Student: What is the target?

Tutor: Ferrous iron transport protein A from Alphaproteobacteria, or possibly one domain of it. The binder is a nanobody.

Student: I have the two sequences, each numbered sequentially along its chain.

Target: MMNRRHSADKALPLALAGEGEHVRIHGLKGGKGLTRRLMDLGLALGSEVRIIQRRPGGAMIVARGNLRVALGAGMAQKVMVTISPPEKPRDDEMLANGAAA

Starting nanobody: EVQLVESGGGLVQPGGSLRLSCAASGYTVSDANTGWYRQAPGKGREFVAAIFWNGNTVYADSVKGRFTISRDNSKNTVYLQMNSLRAEDTAVYYCAAVDLVLSHGRYWGQGTQVTVSS

Predicted complex (target, then binder):
């Protein structure tokens, strides 16, 4: 099957995902060293994770199943993800802006 | 209350330039990661460019060298300077931000139309 149906064409840096969002690791804007570090953390390409917590300074904690992984701001900026499931930009308001009156 | 308001879209000829603005309220842009996205008719949303809280930037390959993301902290605004525009840049452009201090969600603007046509 052609994979054009996926929002994978719309990958974004992990650092742009909000807390509580589910994302799938799509790619890396880094060399083999970054790829190895992600694999060592259990975050291979195609892994689905949830953003548990964001910290000032850009670090974050993500979960893959029961595994929690701390990522530095630099890594979060280089990891490319897709939102899972794919959403239209306005529909993200419910996930990201759900508390907004 | 977090709000993002895009502006600066319009009709422009191929080779032309536009500057889009994303004016933020309810948070400080230097405490956030901000991205620009675009959606052409009949296509999915596509990442364009990001500026992170620390000033680092990332661009989609299709726009590198032509687009520049920046911010002005005194106006609490993020910009997308688009140069050497092509027909394939025609889309609705959206900004989105993740505030790293005061809230934890991702917030979207309403979008602004960019049309590149003779």

Where do they meet?

Tutor: The target offers a hydrophobic patch at Leu12, Pro13, Ala15 and Leu16, with Glu19, Glu21, Lys29, Arg54 and Gln77 around it. All structures and outcomes here are computed predictions, unconfirmed by experiment. Each mutant is built on and compared with the best design so far, the incumbent.

Student: What does Asn33His do in the nanobody's CDR1?

Tutor: It scores below the starting design and is dropped. Asn33 hydrogen-bonds to the backbone of target Ala15, whereas histidine only rests against Ala15 and Leu16. That packing seems a poor substitute.

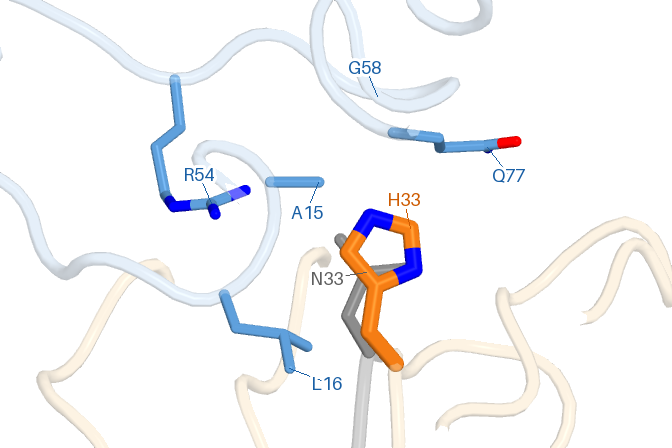
Asn33His near target Ala15 and Leu16, with the old side chain gray, the new one orange and target residues blue. These views use one predicted model apiece and draw its polar contacts as dashes; the text follows the consensus of the predictions, so the two can differ.

Student: And Asn33Asp/Gly105Lys?

Tutor: This mutant outperforms the start in silico and becomes the incumbent. Asp33 trades the Ala15 hydrogen bond for a salt bridge with target Arg54. In CDR3, Gly105 grazes target Gly18, while Lys105 has no lasting contact. Arg54 also gains a backbone hydrogen bond from binder His104 and loses touch with binder Val98. The charge pair is a plausible cause, but neither change is tested alone.

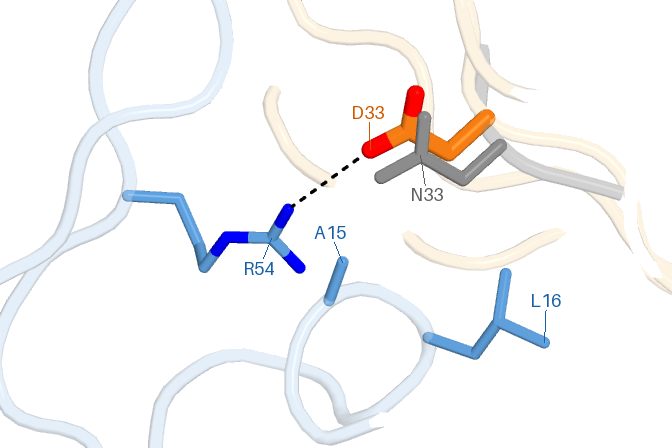
Asn33Asp with target Ala15, Leu16 and Arg54.

Student: What about Val58Asp in CDR2?

Tutor: It ranks better and is carried forward. Valine lies against target Pro13 and Lys29; aspartate leaves Pro13 but adds a salt bridge to Lys29. The pose also shifts, bringing binder Val98 against target Ala17, so the gain may involve more than charge.

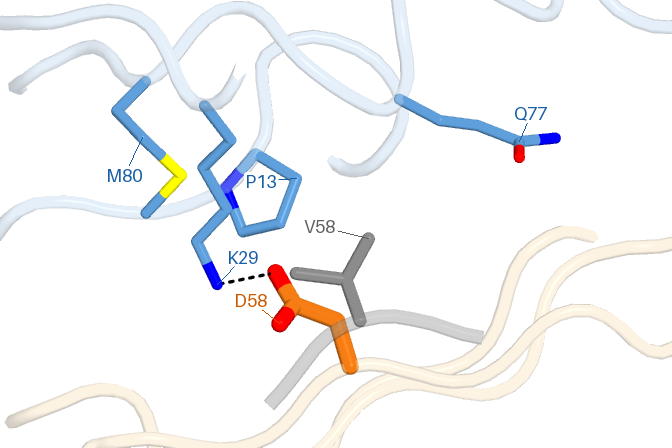
Val58Asp beside target Pro13 and Lys29.

Student: How does His104Gly in CDR3 fare?

Tutor: It scores above the incumbent and replaces it. Glycine gives up histidine's packing on target Glu19 and Arg54 and its hydrogen bond to the Arg54 backbone, but keeps the main-chain bond to Glu19. Binder Val98 and Leu100 now settle against Arg54, and binder Trp53 against target Gly58. Removing the ring may let the loops fit more closely.

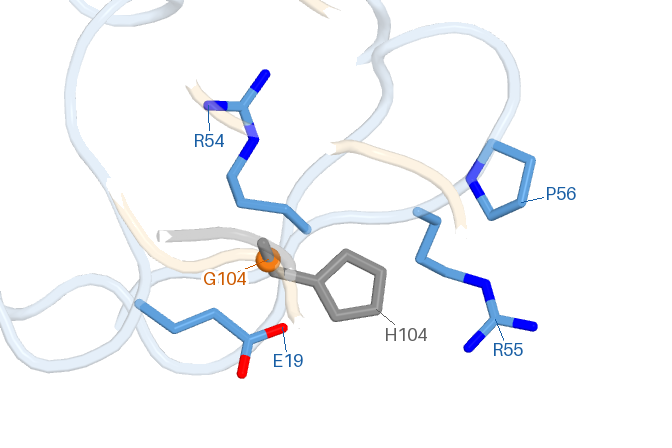
His104Gly with target Glu19 and Arg54.

Student: And Val101Gly, in the same loop?

Tutor: It ranks about level, so the incumbent stays. Valine only brushes target Pro56 and glycine makes no regular contact, so there is apparently little to lose.

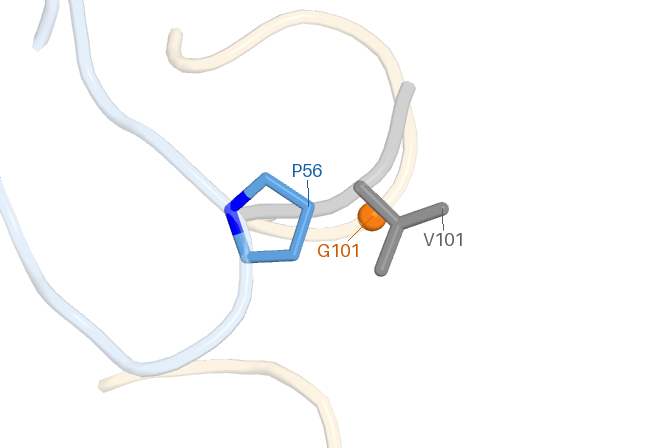
Val101Gly near target Pro56.

Student: What happens with Asp33Tyr?

Tutor: It underperforms by a wide margin in silico. Aspartate touches target Ala15 and pairs with Arg54; with tyrosine, no reliable complex is predicted. A large, uncharged ring probably suits this spot poorly.

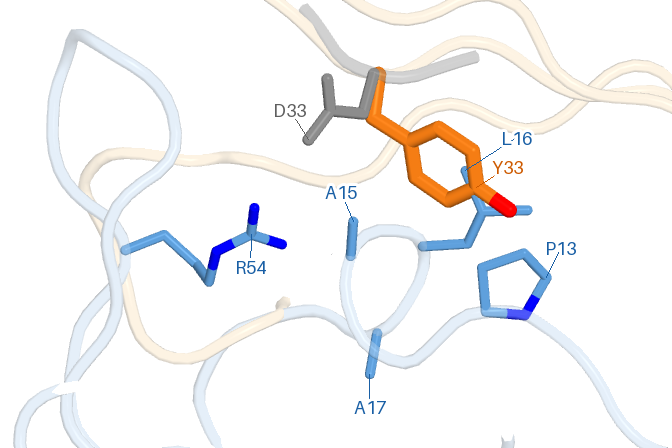
Asp33Tyr overlaid on the incumbent's pose, near target Ala15, Leu16 and Arg54.

Student: And Asp33Met/Leu100Tyr?

Tutor: That ranks far worse, without a dependable pose. Both original residues contact target Arg54, Asp33 by charge and Leu100 by packing. Methionine cannot form the salt bridge and tyrosine adds bulk, but their effects cannot be separated.

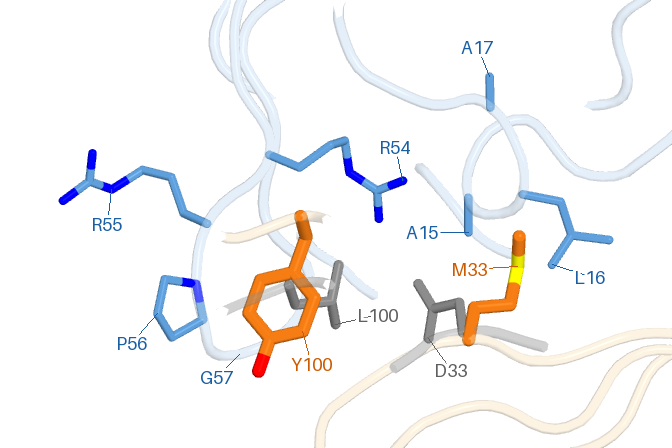
Asp33Met/Leu100Tyr overlaid on the incumbent's pose, with target Ala15, Leu16 and Arg54.

Student: What does Ser30Lys/Leu102Arg do?

Tutor: It scores much the same and is not kept. Neither position, in CDR1 or CDR3, holds a contact before or after, although binder Leu100 now reaches target Gly58. The added charges appear to lie outside the interface.

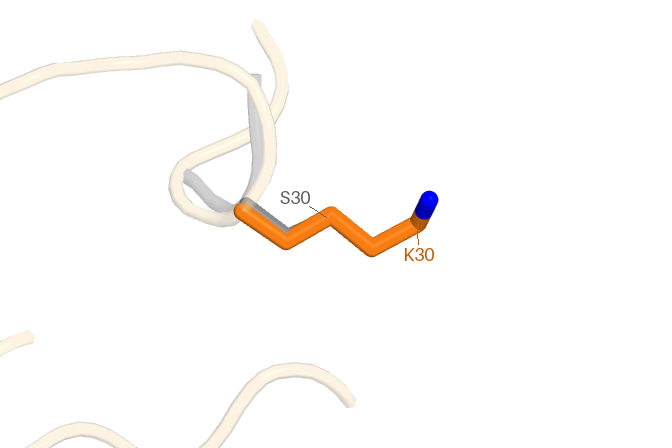
Ser30Lys, with no target residue close enough to draw.

Student: How about Asp58Leu/Leu102Gly?

Tutor: The mutant roughly ties with the incumbent, which stays. Leu58 exchanges the salt bridge to target Lys29 for packing on Pro13 and Met80, and binder Asp33 loses contact with target Ala15. Position 102 remains clear of the target. Hydrophobic contact may compensate for the charge pair, though the second change clouds that reading.

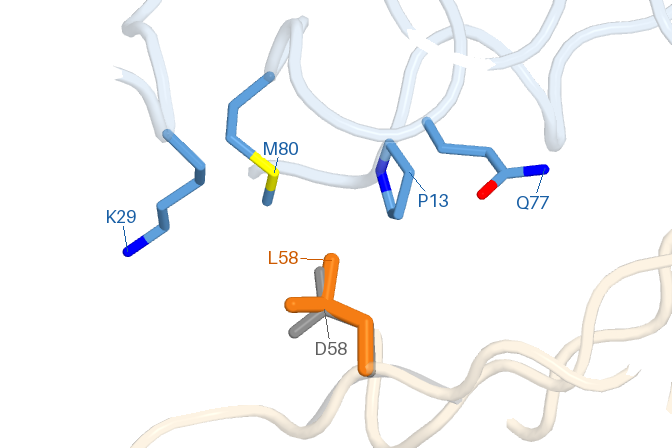
Asp58Leu among target Pro13, Lys29 and Met80.

Student: And Val101Trp?

Tutor: It scores far below the incumbent, and its placement is uncertain. Valine's faint contact with target Pro56 doesn't explain that. Since glycine is tolerated, the large indole may crowd the target or distort CDR3.

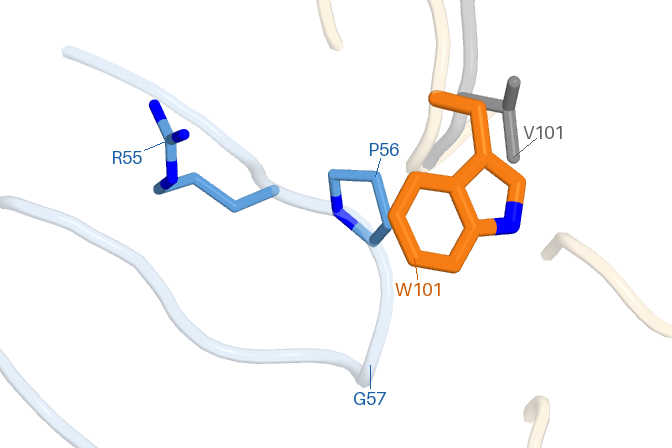
Val101Trp overlaid on the incumbent's pose, by target Arg55, Pro56 and Gly57.

Student: What about Trp53His in CDR2?

Tutor: It performs comparably in silico, so tryptophan remains. Both rings lie against target Gly57 and hydrogen-bond to its backbone. Histidine loses the contact with target Gly58, which seems dispensable.

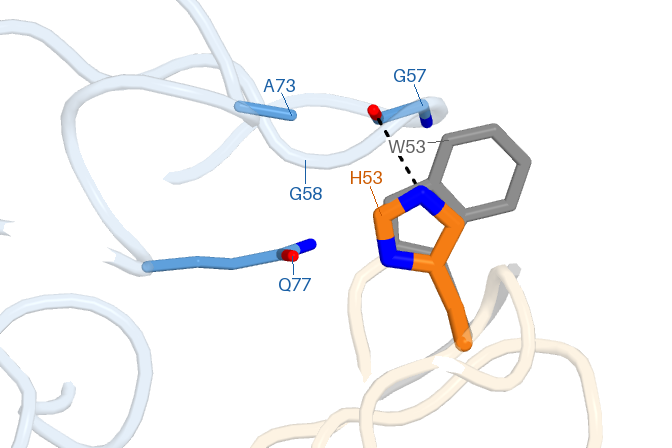
Trp53His beside target Gly57 and Gly58.

Student: And Tyr59His/Leu100Met?

Tutor: The ranking hardly moves, and neither change is adopted. In CDR2, either ring at position 59 just skims target Lys29. Flexible Met100 keeps leucine's contact with target Arg54 and extends to Arg55 and Gly58, with no evident net benefit.

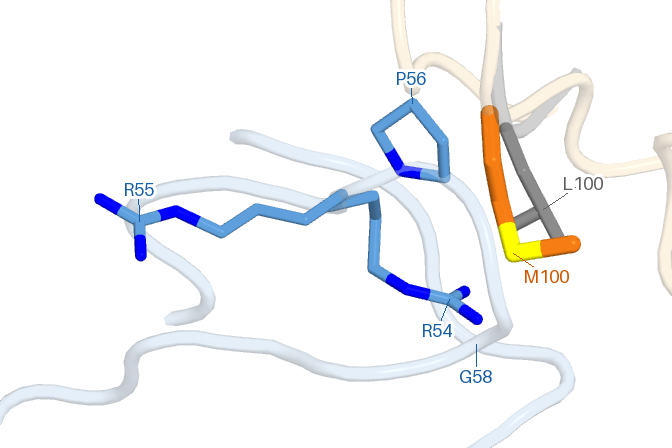
Leu100Met with target Arg54, Arg55 and Gly58.

Student: What comes of Asp58Glu/Arg106Ala?

Tutor: It ranks far worse, with no trustworthy pose. In the incumbent, Asp58 pairs with target Lys29, and CDR3's Arg106 with target Glu21. Glutamate keeps the charge on a longer arm, while alanine removes it. Losing the Glu21 bridge is a reasonable suspect, but either change could be responsible.

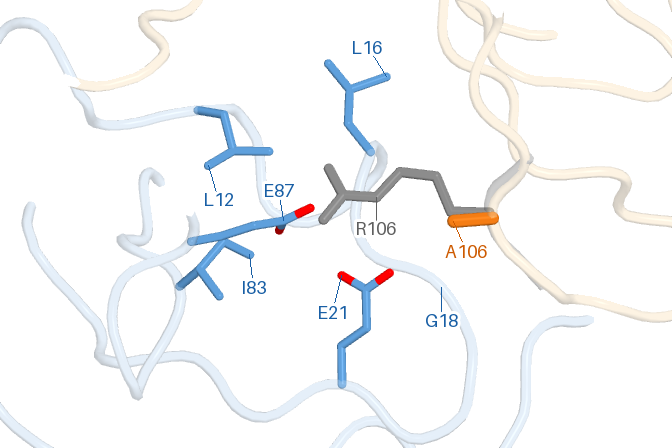
Arg106Ala overlaid on the incumbent's pose, near target Glu21 and Ile83.

Student: How does Phe52Tyr in CDR2 compare?

Tutor: It underperforms in silico. Phenylalanine nestles against target Pro13, Ala15, Leu16 and Gln77; tyrosine loses Pro13. Binder Asp33 also parts from target Ala15, and binder Trp53 from target Gly58. The added hydroxyl may unseat the ring from this mostly nonpolar patch.

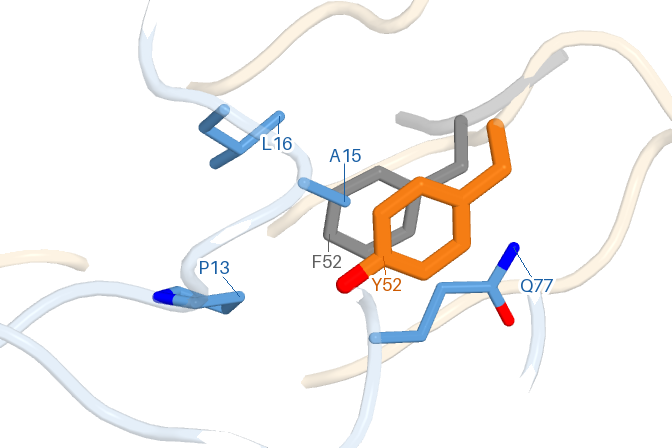
Phe52Tyr with target Pro13, Ala15, Leu16 and Gln77.

Student: And Gly35Lys in CDR1?

Tutor: It falls far below the incumbent, and no convincing complex emerges. Glycine lightly touches target Leu16, so lysine would probably force a long, charged side chain into a tight hydrophobic space.

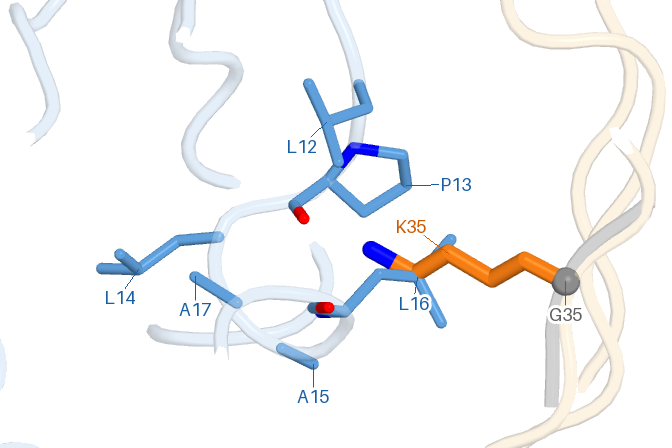
Gly35Lys overlaid on the incumbent's pose, near target Leu12, Pro13 and Leu16.

Student: What does Leu100Arg do?

Tutor: It ranks worse. Leucine simply leans on target Arg54. Arginine packs on Arg54 and Arg55, hydrogen-bonds to their backbones and forms a salt bridge with target Glu19, but puts positive charge beside Arg54. Binder Asp33 also loses target Ala15, and binder Trp53 its bond to target Gly57. Repulsion and those losses may outweigh the additions.

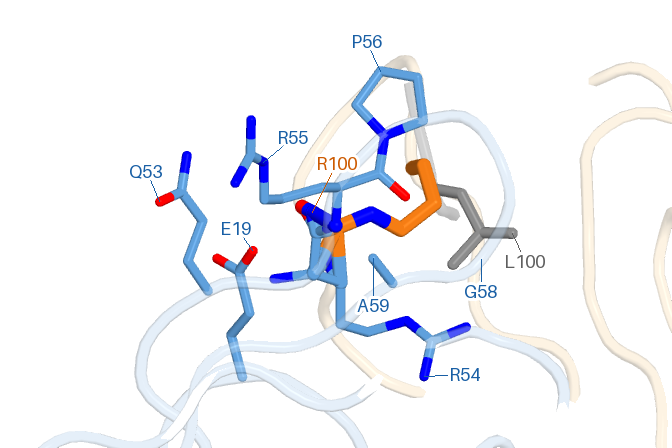
Leu100Arg with target Glu19, Arg54 and Arg55.

Student: And Ser103Tyr in CDR3?

Tutor: It scores far lower, leaving the pose unresolved. Serine's slight contact with target Glu19 doesn't account for this. A bulky ring might disturb the neighboring backbone bond between binder Gly104 and Glu19.

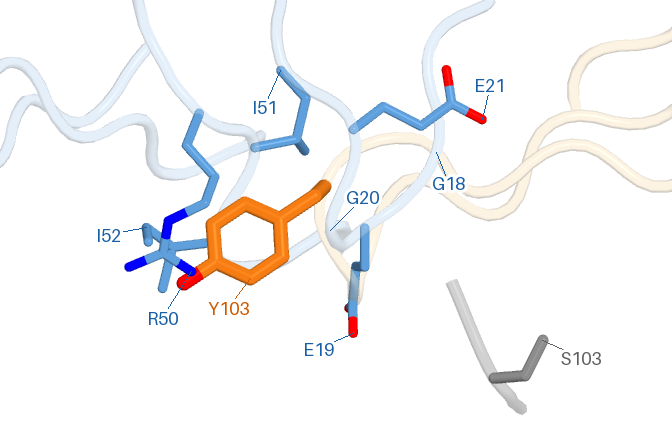
Ser103Tyr overlaid on the incumbent's pose, near target Gly18, Glu19 and Glu21.

Student: Which design is best overall?

Tutor: The one carrying Asn33Asp/Val58Asp/His104Gly/Gly105Lys. It ranks far better than the start, and its predicted interface is confident.

Its sequence: EVQLVESGGGLVQPGGSLRLSCAASGYTVSDADTGWYRQAPGKGREFVAAIFWNGNTDYADSVKGRFTISRDNSKNTVYLQMNSLRAEDTAVYYCAAVDLVLSGKRYWGQGTQVTVSS

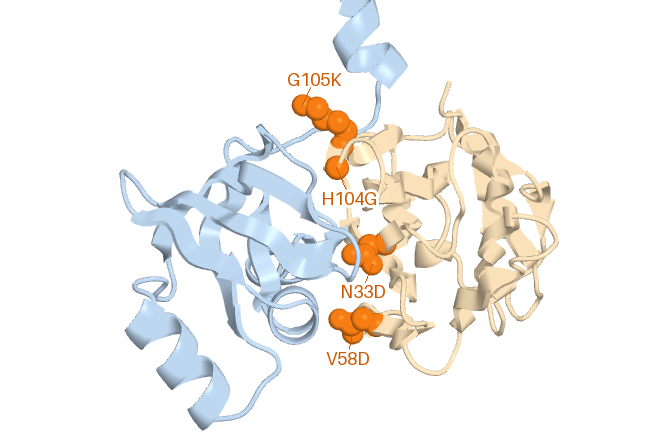
The final complex, with the target pale blue, the binder pale orange and side chains that differ from the start as orange spheres.

Student: So what does this target want from a binder?

Tutor: The predictions favor a nonpolar center with matched charges around it. Binder Tyr37, Phe47, Ala50, Phe52 and Val98 cover the target's Leu12, Pro13 and Leu16 patch. Of these, only Phe52 is varied, and it ranks better than tyrosine.

Around that center, the best design sets Asp33 against target Arg54, Asp58 against Lys29 and Arg106 against Glu21, though leucine may also serve at 58. Binder Gly104 bonds to the backbone of target Glu19, tryptophan or histidine at 53 to that of Gly57, and binder Asn56 to target Gln77. Position 100 suits an uncharged chain such as leucine or perhaps methionine.

The predictions argue against rings at binder position 33, lysine at 35, arginine at 100 and large aromatics at 101 or 103. Even positions that hardly contact the target may need to stay small.